Designing a minibinder for Immunity protein 50

A loop tryptophan stands out in this site on Immunity protein 50 from Micromonosporaceae, among strands bearing both greasy and charged side chains. The binder is a 68-residue miniprotein that meets the site with its first helix, its fourth strand and several loops. All structures and effects here are predictions, and none rests on a binding measurement.

Target sequence: MREAEDEDALDVRELVPVEGGTWGGLLFDNPRVGLAPHLTWSFRFPFEEVIRDYGSSQIFLDIEWLPLPGASWGNMTGQAIRGVGEPAESSVCFFQHHQYDLIDLEIVEQRDLWIHARATLTGDLDGLGMDPVTADAWLRFTGIRVYLSDITSAESALARLQEFTAPEGLSYTPTPNSPSFRFEPADS

Starting binder: MRRRLQLLLAIVANVLEALGLDLDDFSMTFRDDDPHRLVIELTSEDGTTFTFTADDDREVYVTVREAR

Predicted starting complex, target first:
């Protein structure tokens, strides 16, 4: 007997890649819990919208808070990690985020602002019904945000960012109502 | 998603400290019913509301609505 699969369940055949994937960085600290300044990376792999009777959902495979020792925004080629969990987080968004346990990520090649990235998520923690989930795409760099609790100016934020990555080619982009400082590629 | 909440909470604490406000004077409401946004609202006894929102790009926005 075919179990009545939840008709809302995501089918692997519905994971159809689309353009528009992105990657970027976040320099963050939280002195209140002893978390020192550290630079982490995020990656978003988009898929086609999926439609159900009650609405539609954009689908993303997201990797967030990923530390990549030795990586810099202009020098990502060859970065690879396997079986990585905390502090990194990963999910597939299908109406809501469905968490995964472990991340494999490989950056095959970087061409200017674009990286060719391959990801595999394993350990379906929230019961999406797919394990593993994979993505392979060219992702466009969107910049680095700086949120450090002791920084109140873009100039100071840039000075701190230089301790973690080469800032050449990045310029400050004002973001109203945001306490972070965003740095994007020039002419982006 | 846990770390996005940690980002929001760090910002809440820093904003309140900068304004000389005490978190104990607010009721806190957490909302995650929109998969593209994580929201913390702080409401004081006089009805003043701070809204902190983290979007899918991990950008955090802060708005204030005074009681009326």
């Amino acid at each position: 007997m075919r179990e009545a699969e939840d008709e809302d369940a995501l089918d692997v055949r519905e994971l159809v890649p689309v353009e528009g994937g992105t990657w970027g960085g976040l320099l963050f600290d939280n002195p209140r819990v002893g978390l020192a300044p550290h630079l982490t990376w995020s990656f978003r792999f988009p898929f086609e919208e999926v439609i159900r009777d009650y609405g539609s959902s954009q689908i993303f495979l997201d990797i967030e808070w990923l530390p990549l020792p030795g990586a810099s925004w202009g020098n990502m080629t060859g970065q690879a990690i396997r079986g990585v969990g905390e502090p990194a987080e990963s999910s597939v968004c299908f109406f809501q985020h469905h968490q995964y346990d472990l991340i494999d990520l490989e950056i095959v090649e970087q061409r200017d602002l674009w990286i060719h990235a391959r990801a595999t998520l394993t350990g379906d923690l929230d019961g999406l019904g797919m394990d593993p989930v994979t993505a392979d795409a060219w992702l466009r760099f969107t910049g680095i945000r700086v949120y450090l609790s002791d920084i109140t100016s873009a100039e100071s934020a840039l000075a701190r960012l230089q301790e973690f990555t080469a800032p050449e080619g990045l310029s400050y982009t004002p973001t109203p109502n945001s306490p972070s400082f965003r740095f994007e590629p020039a002419d982006s | 998603m846990r770390r996005r909440l940690q980002l929001l909470l760090a910002i809440v604490a820093n904003v309140l400290e900068a304004l000389g406000l005490d978190l104990d004077d607010f009721s806190m409401t957490f909302r995650d019913d929109d998969p593209h946004r994580l929201v913390i609202e702080l409401t004081s006894e006089d009805g003043t509301t701070f809204t902190f929102t983290a979007d899918d790009d991990r950008e955090v926005y802060v708005t204030v609505r005074e009681a009326r």

Each round makes substitutions in the template, the best design so far, and is judged against it. Substitutions always refer to the binder.

Round 1. What does A10T/P35M, in the first helix and a loop, do to the starting design?

Result: Predicted binding is far weaker, and no reliable pose emerges. In the template, binder Ala10 rests against target Phe28, while binder Pro35 touches target Phe95 and Gln96 and hydrogen-bonds through its backbone to His97. Branched threonine may crowd the helix face, or losing proline may loosen the loop; the pair cannot tell us which. Neither is kept.

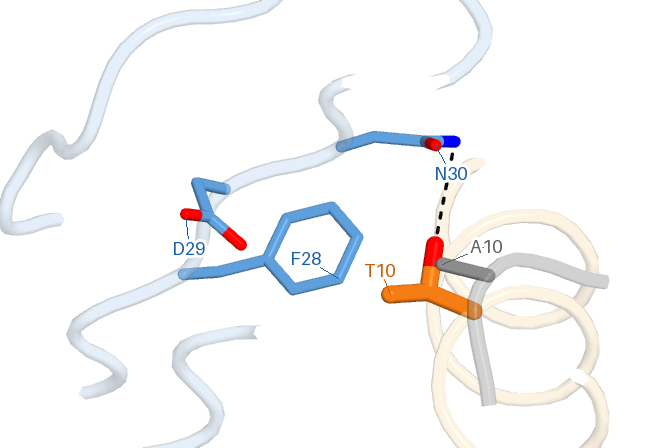
A10T beside target Phe28, Asp29 and Asn30, with the old side chain gray, the new one orange and target residues blue. The close-ups each come from a single predicted structure, whose polar contacts are dashed; the description keeps to bonds found in a majority of the models.

Round 2. How does L7F, in the first helix, compare?

Result: Computed binding goes up. Binder Leu7 lies against target Phe28 and Trp65, and phenylalanine keeps both while reaching Leu26. Binder Arg58 also settles against Leu26 and Trp65. The larger, flat ring probably fills this hydrophobic patch more completely. L7F enters the template.

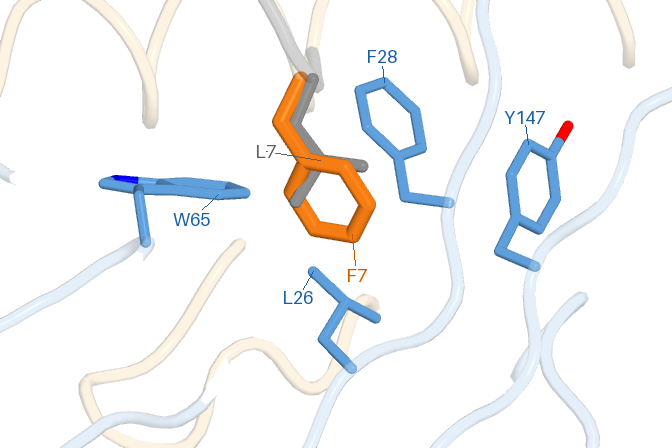
L7F with target Leu26, Phe28, Trp65 and Tyr147.

Round 3. What follows from R3V/A13W, both in the first helix?

Result: The pair is expected to hurt. Like the arginine, binder Val3 contacts target Trp65, Pro87 and Glu89, but it cannot make the side-chain hydrogen bond to the backbone of Pro87. Binder Trp13 leans on target Arg32 just as alanine does, adding bulk without a new partner. Either could be responsible, and the template stands.

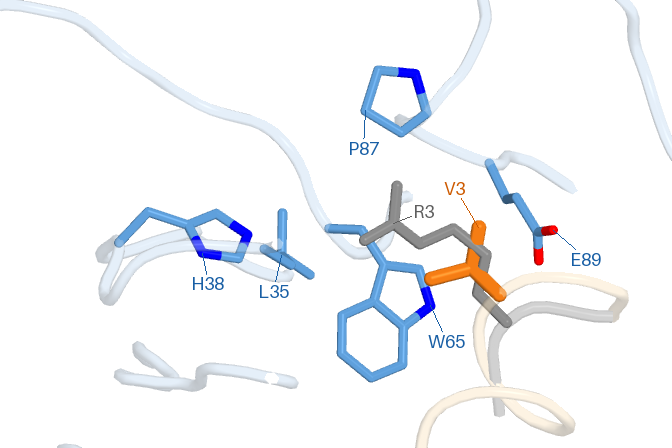
R3V with target Leu35, His38, Trp65, Pro87 and Glu89.

Round 4. Does R2P, just ahead of the helix, matter?

Result: Predicted binding is about the same. Binder Arg2 only grazes target Glu89, and proline only grazes Glu89 and Gln99. A residue this peripheral seems to have little to lose. The template keeps Arg2.

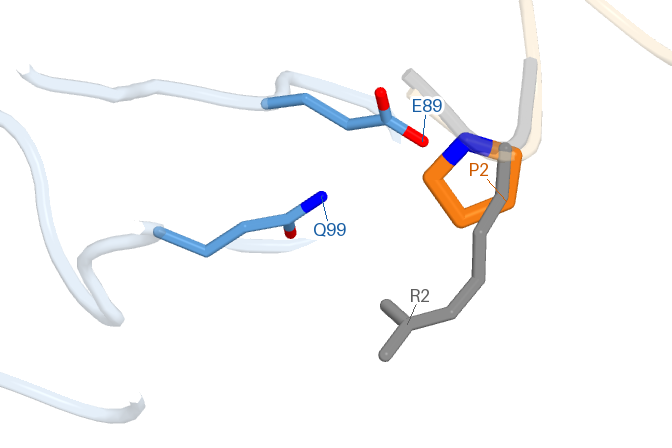
R2P near target Glu89 and Gln99.

Round 5. What is the effect of R4L/E17G, toward opposite ends of the helix?

Result: The calculation shows no clear preference. Binder Arg4 forms a salt bridge with target Glu64 but sits near the like-charged Arg44; leucine gives up both and lies against Trp65. Binder Gly17 loses the glutamate's salt bridge to target Arg32, and binder Asn14 loses its hydrogen bond there. These polar links may be worth little, or the new packing may offset their loss. The pair is not adopted.

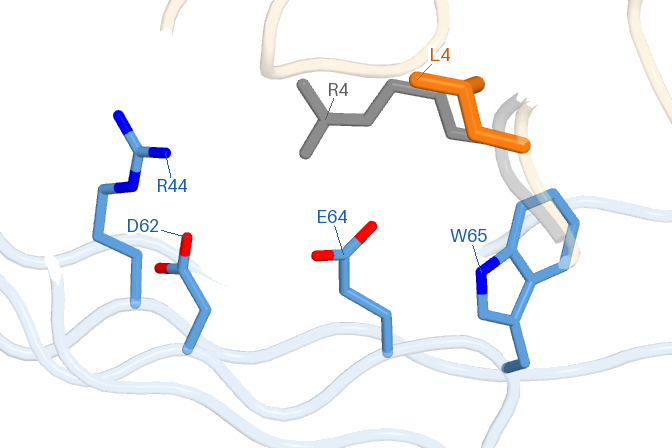
R4L with target Arg44, Asp62, Glu64 and Trp65.

Round 6. How does R3W/V62T, in the helix and fourth strand, fare?

Result: It ranks far worse. Binder Trp3 preserves the arginine's contacts with target Trp65, Pro87 and Glu89. Binder Thr62, however, loses valine's packing on target Pro179 and its backbone hydrogen bond with Asn177. That points to a loosened strand as the likelier cause, although neither substitution is tested alone. Both are dropped.

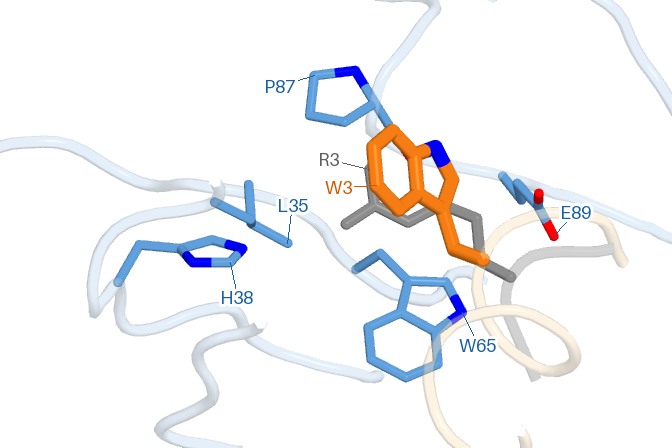
R3W with target Leu35, His38, Trp65, Pro87 and Glu89.

Round 7. What happens with E17Y alone?

Result: Computed binding hardly moves. The salt bridge from binder Glu17 to target Arg32 disappears, and tyrosine merely brushes that arginine. Together with round 5, this suggests the bridge is dispensable, perhaps because water competes well for such charges. Glu17 stays.

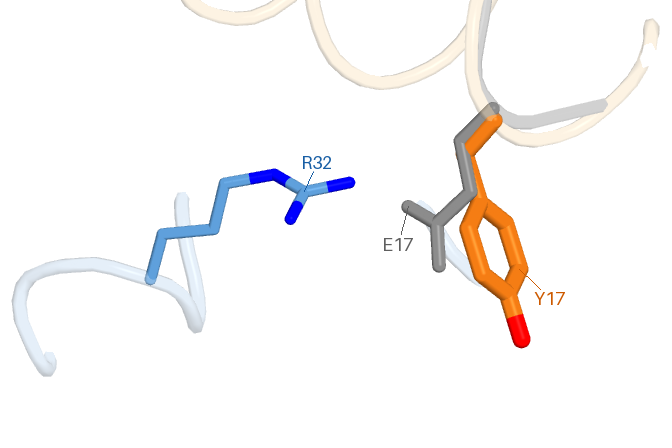
E17Y beside target Arg32.

Round 8. Where does I11Y/N14M, on neighboring helical turns, leave the design?

Result: The pair is strongly disfavored by the calculation, which finds no trustworthy placement for the binder. In the template, binder Ile11 sits against target Tyr147, and binder Asn14 hydrogen-bonds to Tyr147 and Arg32. A tyrosine at position 11 may be too large for the space, but without a pose or separate tests this remains a guess. The template is unchanged.

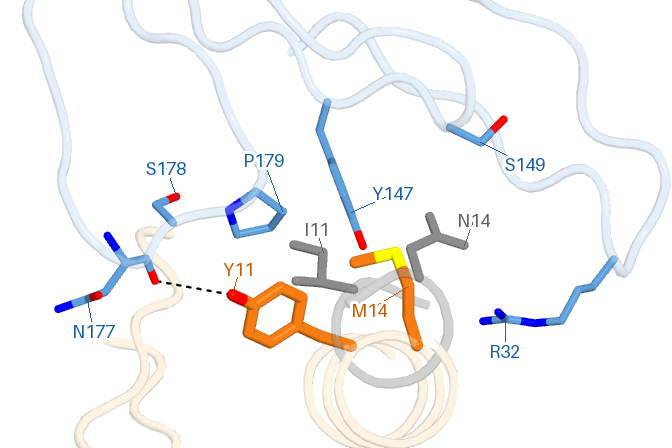
I11Y/N14M with target Arg32, Tyr147, Ser149, Asn177, Ser178 and Pro179.

Round 9. What about F30L/R58K, in the first and fourth strands?

Result: Predicted binding is stronger. Binder position 30 has no lasting target contact with either side chain. Binder Lys58 retains the arginine's packing on target Leu26 and Trp65, its hydrogen bond to Ser42 and its salt bridge with Glu64. Elsewhere, binder Val15 reaches target Pro179, while Asn14 lets go of target Tyr147. These small shifts do not clearly explain the gain or assign it to either substitution. Both carry forward.

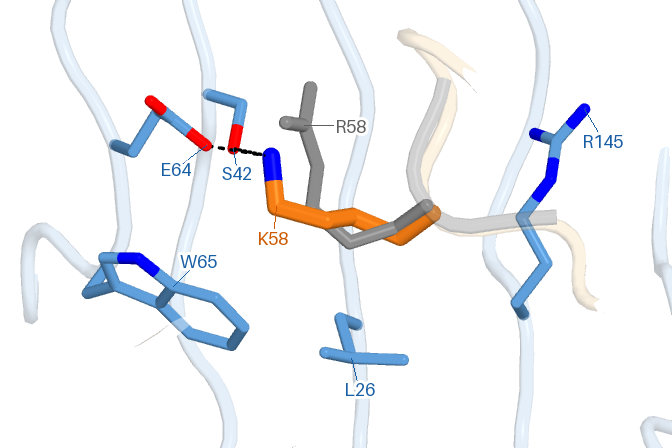
R58K with target Leu26, Ser42, Glu64, Trp65 and Arg145.

Round 10. How does the design respond to I11P/D57K, in the helix and the loop before the fourth strand?

Result: Computed binding goes down sharply. Binder Pro11 still touches target Tyr147, but proline lacks the backbone NH that a helix needs. Binder Lys57 keeps a backbone hydrogen bond to target Arg145 while losing the aspartate's salt bridge and packing, and it brings a like charge. Helix distortion and repulsion are both plausible causes. Neither substitution is retained.

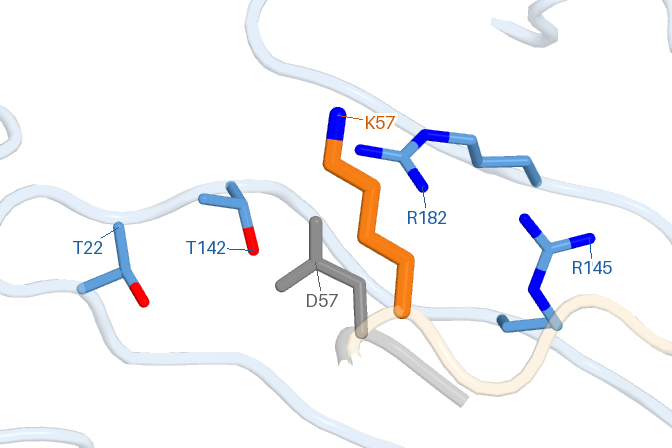
D57K with target Thr22, Thr142, Arg145 and Arg182.

Round 11. What does K58R/E59K do in the fourth strand?

Result: The design ranks about level with the template. Binder Arg58 keeps the lysine's partners and adds a backbone hydrogen bond to target Tyr147. Binder Lys59 gives up the glutamate's salt bridges with target Arg145 and Arg182 and its hydrogen bonds to Ser178 and Ser180, lying instead along Arg145 and Thr175. The contacts do not explain why so much is lost so cheaply, though the substitutions may offset each other. The template stays.

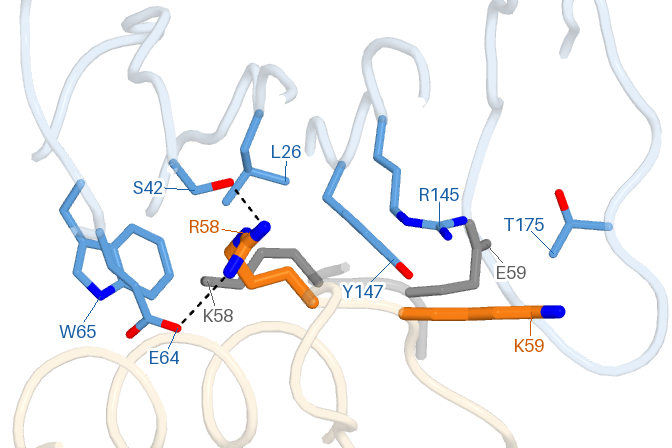
K58R/E59K with target Leu26, Ser42, Glu64, Trp65, Arg145, Tyr147 and Thr175.

Round 12. What should we expect from N14L, in the helix?

Result: It is expected to help. Binder Asn14 hydrogen-bonds to target Arg32, whereas leucine packs against Ser149, and binder Arg3 gains a salt bridge with target Glu89. Leucine suits a helix better than asparagine and is cheaper to remove from water, which may outweigh the lost bond. Methionine, also nonpolar, appears here only alongside I11Y, so round 8 is no fair comparison. N14L joins the template.

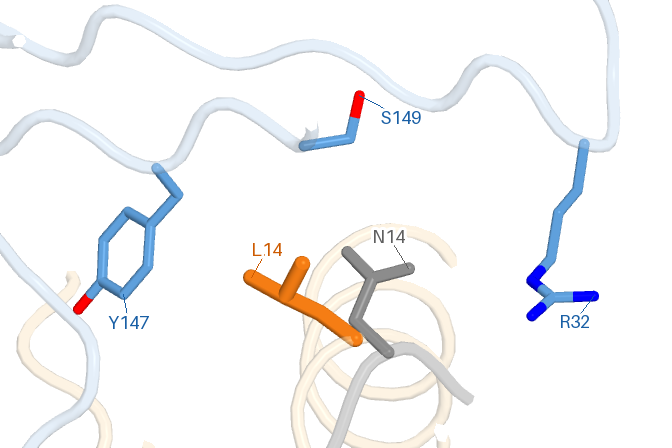
N14L with target Arg32, Tyr147 and Ser149.

Round 13. How does E59W perform by itself?

Result: Predicted binding is much weaker. Binder Trp59 lies against target Arg145, Thr175, Ser178 and Arg182, but the glutamate's salt bridges and serine hydrogen bonds are gone. Binder Lys58 also loses a backbone hydrogen bond to target Tyr147. Since lysine is tolerated here in round 11, lost charge is probably not the whole explanation; a rigid, bulky ring may fit this polar spot poorly and displace the strand. Glu59 remains.

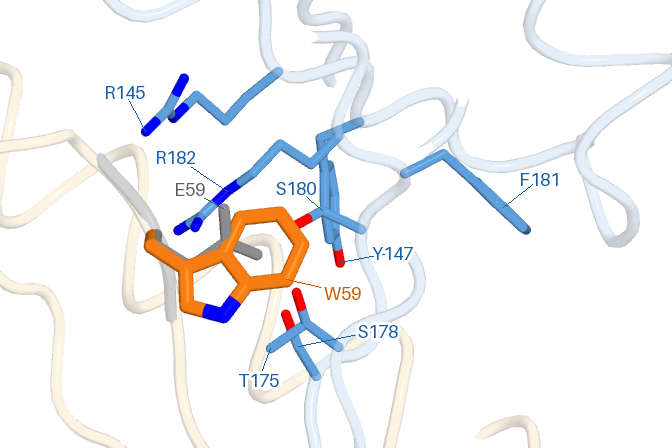
E59W with target Arg145, Tyr147, Thr175, Ser178, Ser180, Phe181 and Arg182.

Round 14. What comes of R4M/I11V, both in the helix?

Result: The calculation favors the pair. Binder Met4 stays against target Trp65 but gives up the salt bridge with Glu64, and the smaller binder Val11 still meets target Tyr147. Binder Leu14 gains contact with target Leu148, and binder Val62 with Pro179, while the salt bridges from binder Arg3 and Glu17 lapse. The binder may be seating more snugly, though neither substitution can claim the credit alone. Both are kept.

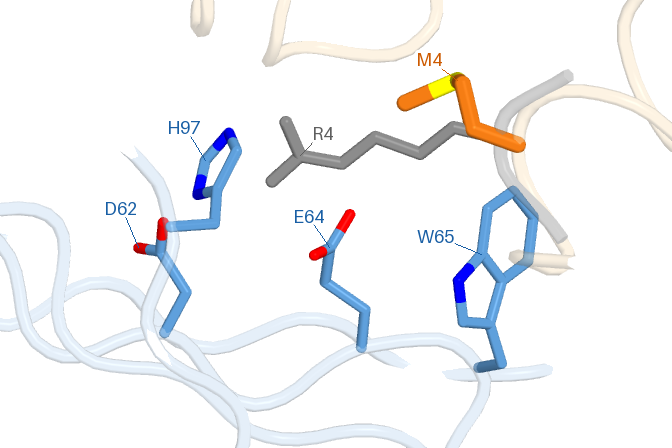
R4M with target Asp62, Glu64, Trp65 and His97.

Round 15. Does the charge reversal R31E, in the first strand, register?

Result: Computed binding is essentially unchanged. Neither arginine nor glutamate at binder position 31 makes a stable contact with the target, which probably explains the indifference. The substitution is set aside.

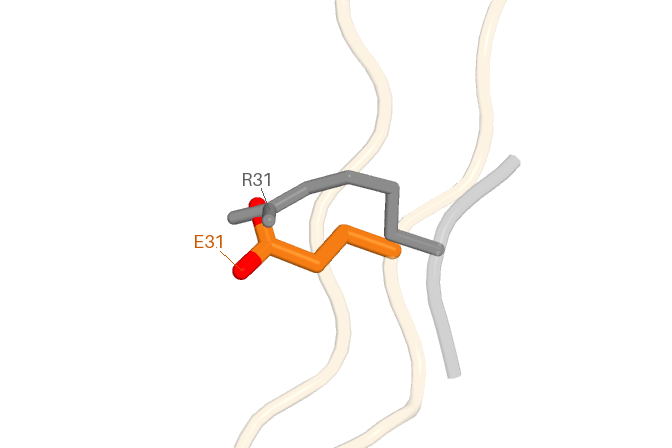
R31E, with no target residue close enough to be drawn.

Round 16. What does M1R do at the binder's N-terminus?

Result: It is expected neither to help nor to hurt. Binder Met1 only skims target Glu89, while arginine packs against His97 and hydrogen-bonds to it. A contact from a flexible chain end may cost as much in lost freedom as it earns. The template keeps Met1.

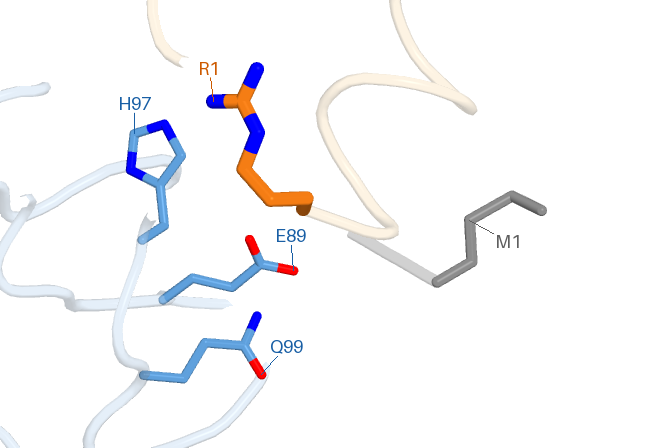
M1R with target Glu89, His97 and Gln99, the old binder laid onto the new pose.

The best design is the one from round 14, carrying R4M/L7F/I11V/N14L/F30L/R58K. It ranks far better than the start, and its interface is predicted with confidence.

Final binder: MRRMLQFLLAVVALVLEALGLDLDDFSMTLRDDDPHRLVIELTSEDGTTFTFTADDDKEVYVTVREAR

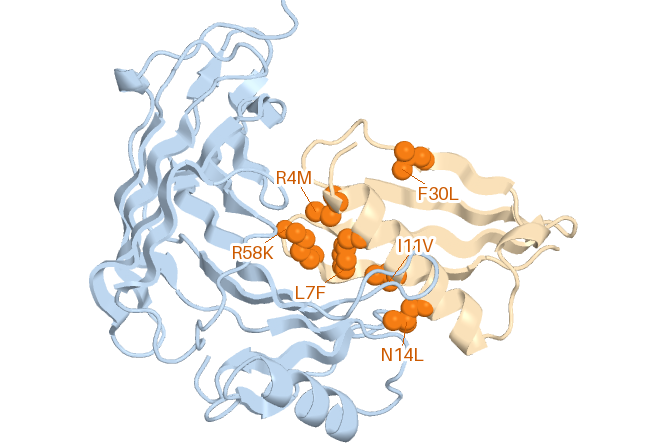
The whole final complex, with the target pale blue, the binder pale orange and side chains that differ from the start shown as orange spheres.

What does this target want from a binder? The predictions favor a largely nonpolar helix face, with an aromatic ring at binder position 7 against target Leu26, Phe28 and Trp65, and leucine at 14 against Tyr147, Leu148 and Ser149. Each of those choices has a single substitution behind it. Paired substitutions support methionine at binder position 4 on target Trp65, small residues at 10 and 11 against Phe28 and Tyr147, and keeping Arg3 and Pro35.

Along the fourth strand and its preceding loop, the favored design uses polar side chains and backbone hydrogen bonds. Binder Asp56 pairs with target Arg44, Lys58 with Glu64, and Glu59 with Arg145, Ser178 and Ser180. Binder Asp57, Val60 and Val62 bond through their backbones to the target, with Val62 also resting on Pro179. Binder positions 1, 2, 17 and 31 appear to matter little.

The clearest thing to avoid is tryptophan at binder position 59. On the less direct evidence of pairs, the predictions also argue against tyrosine or proline at 11, lysine at 57 and threonine at 62.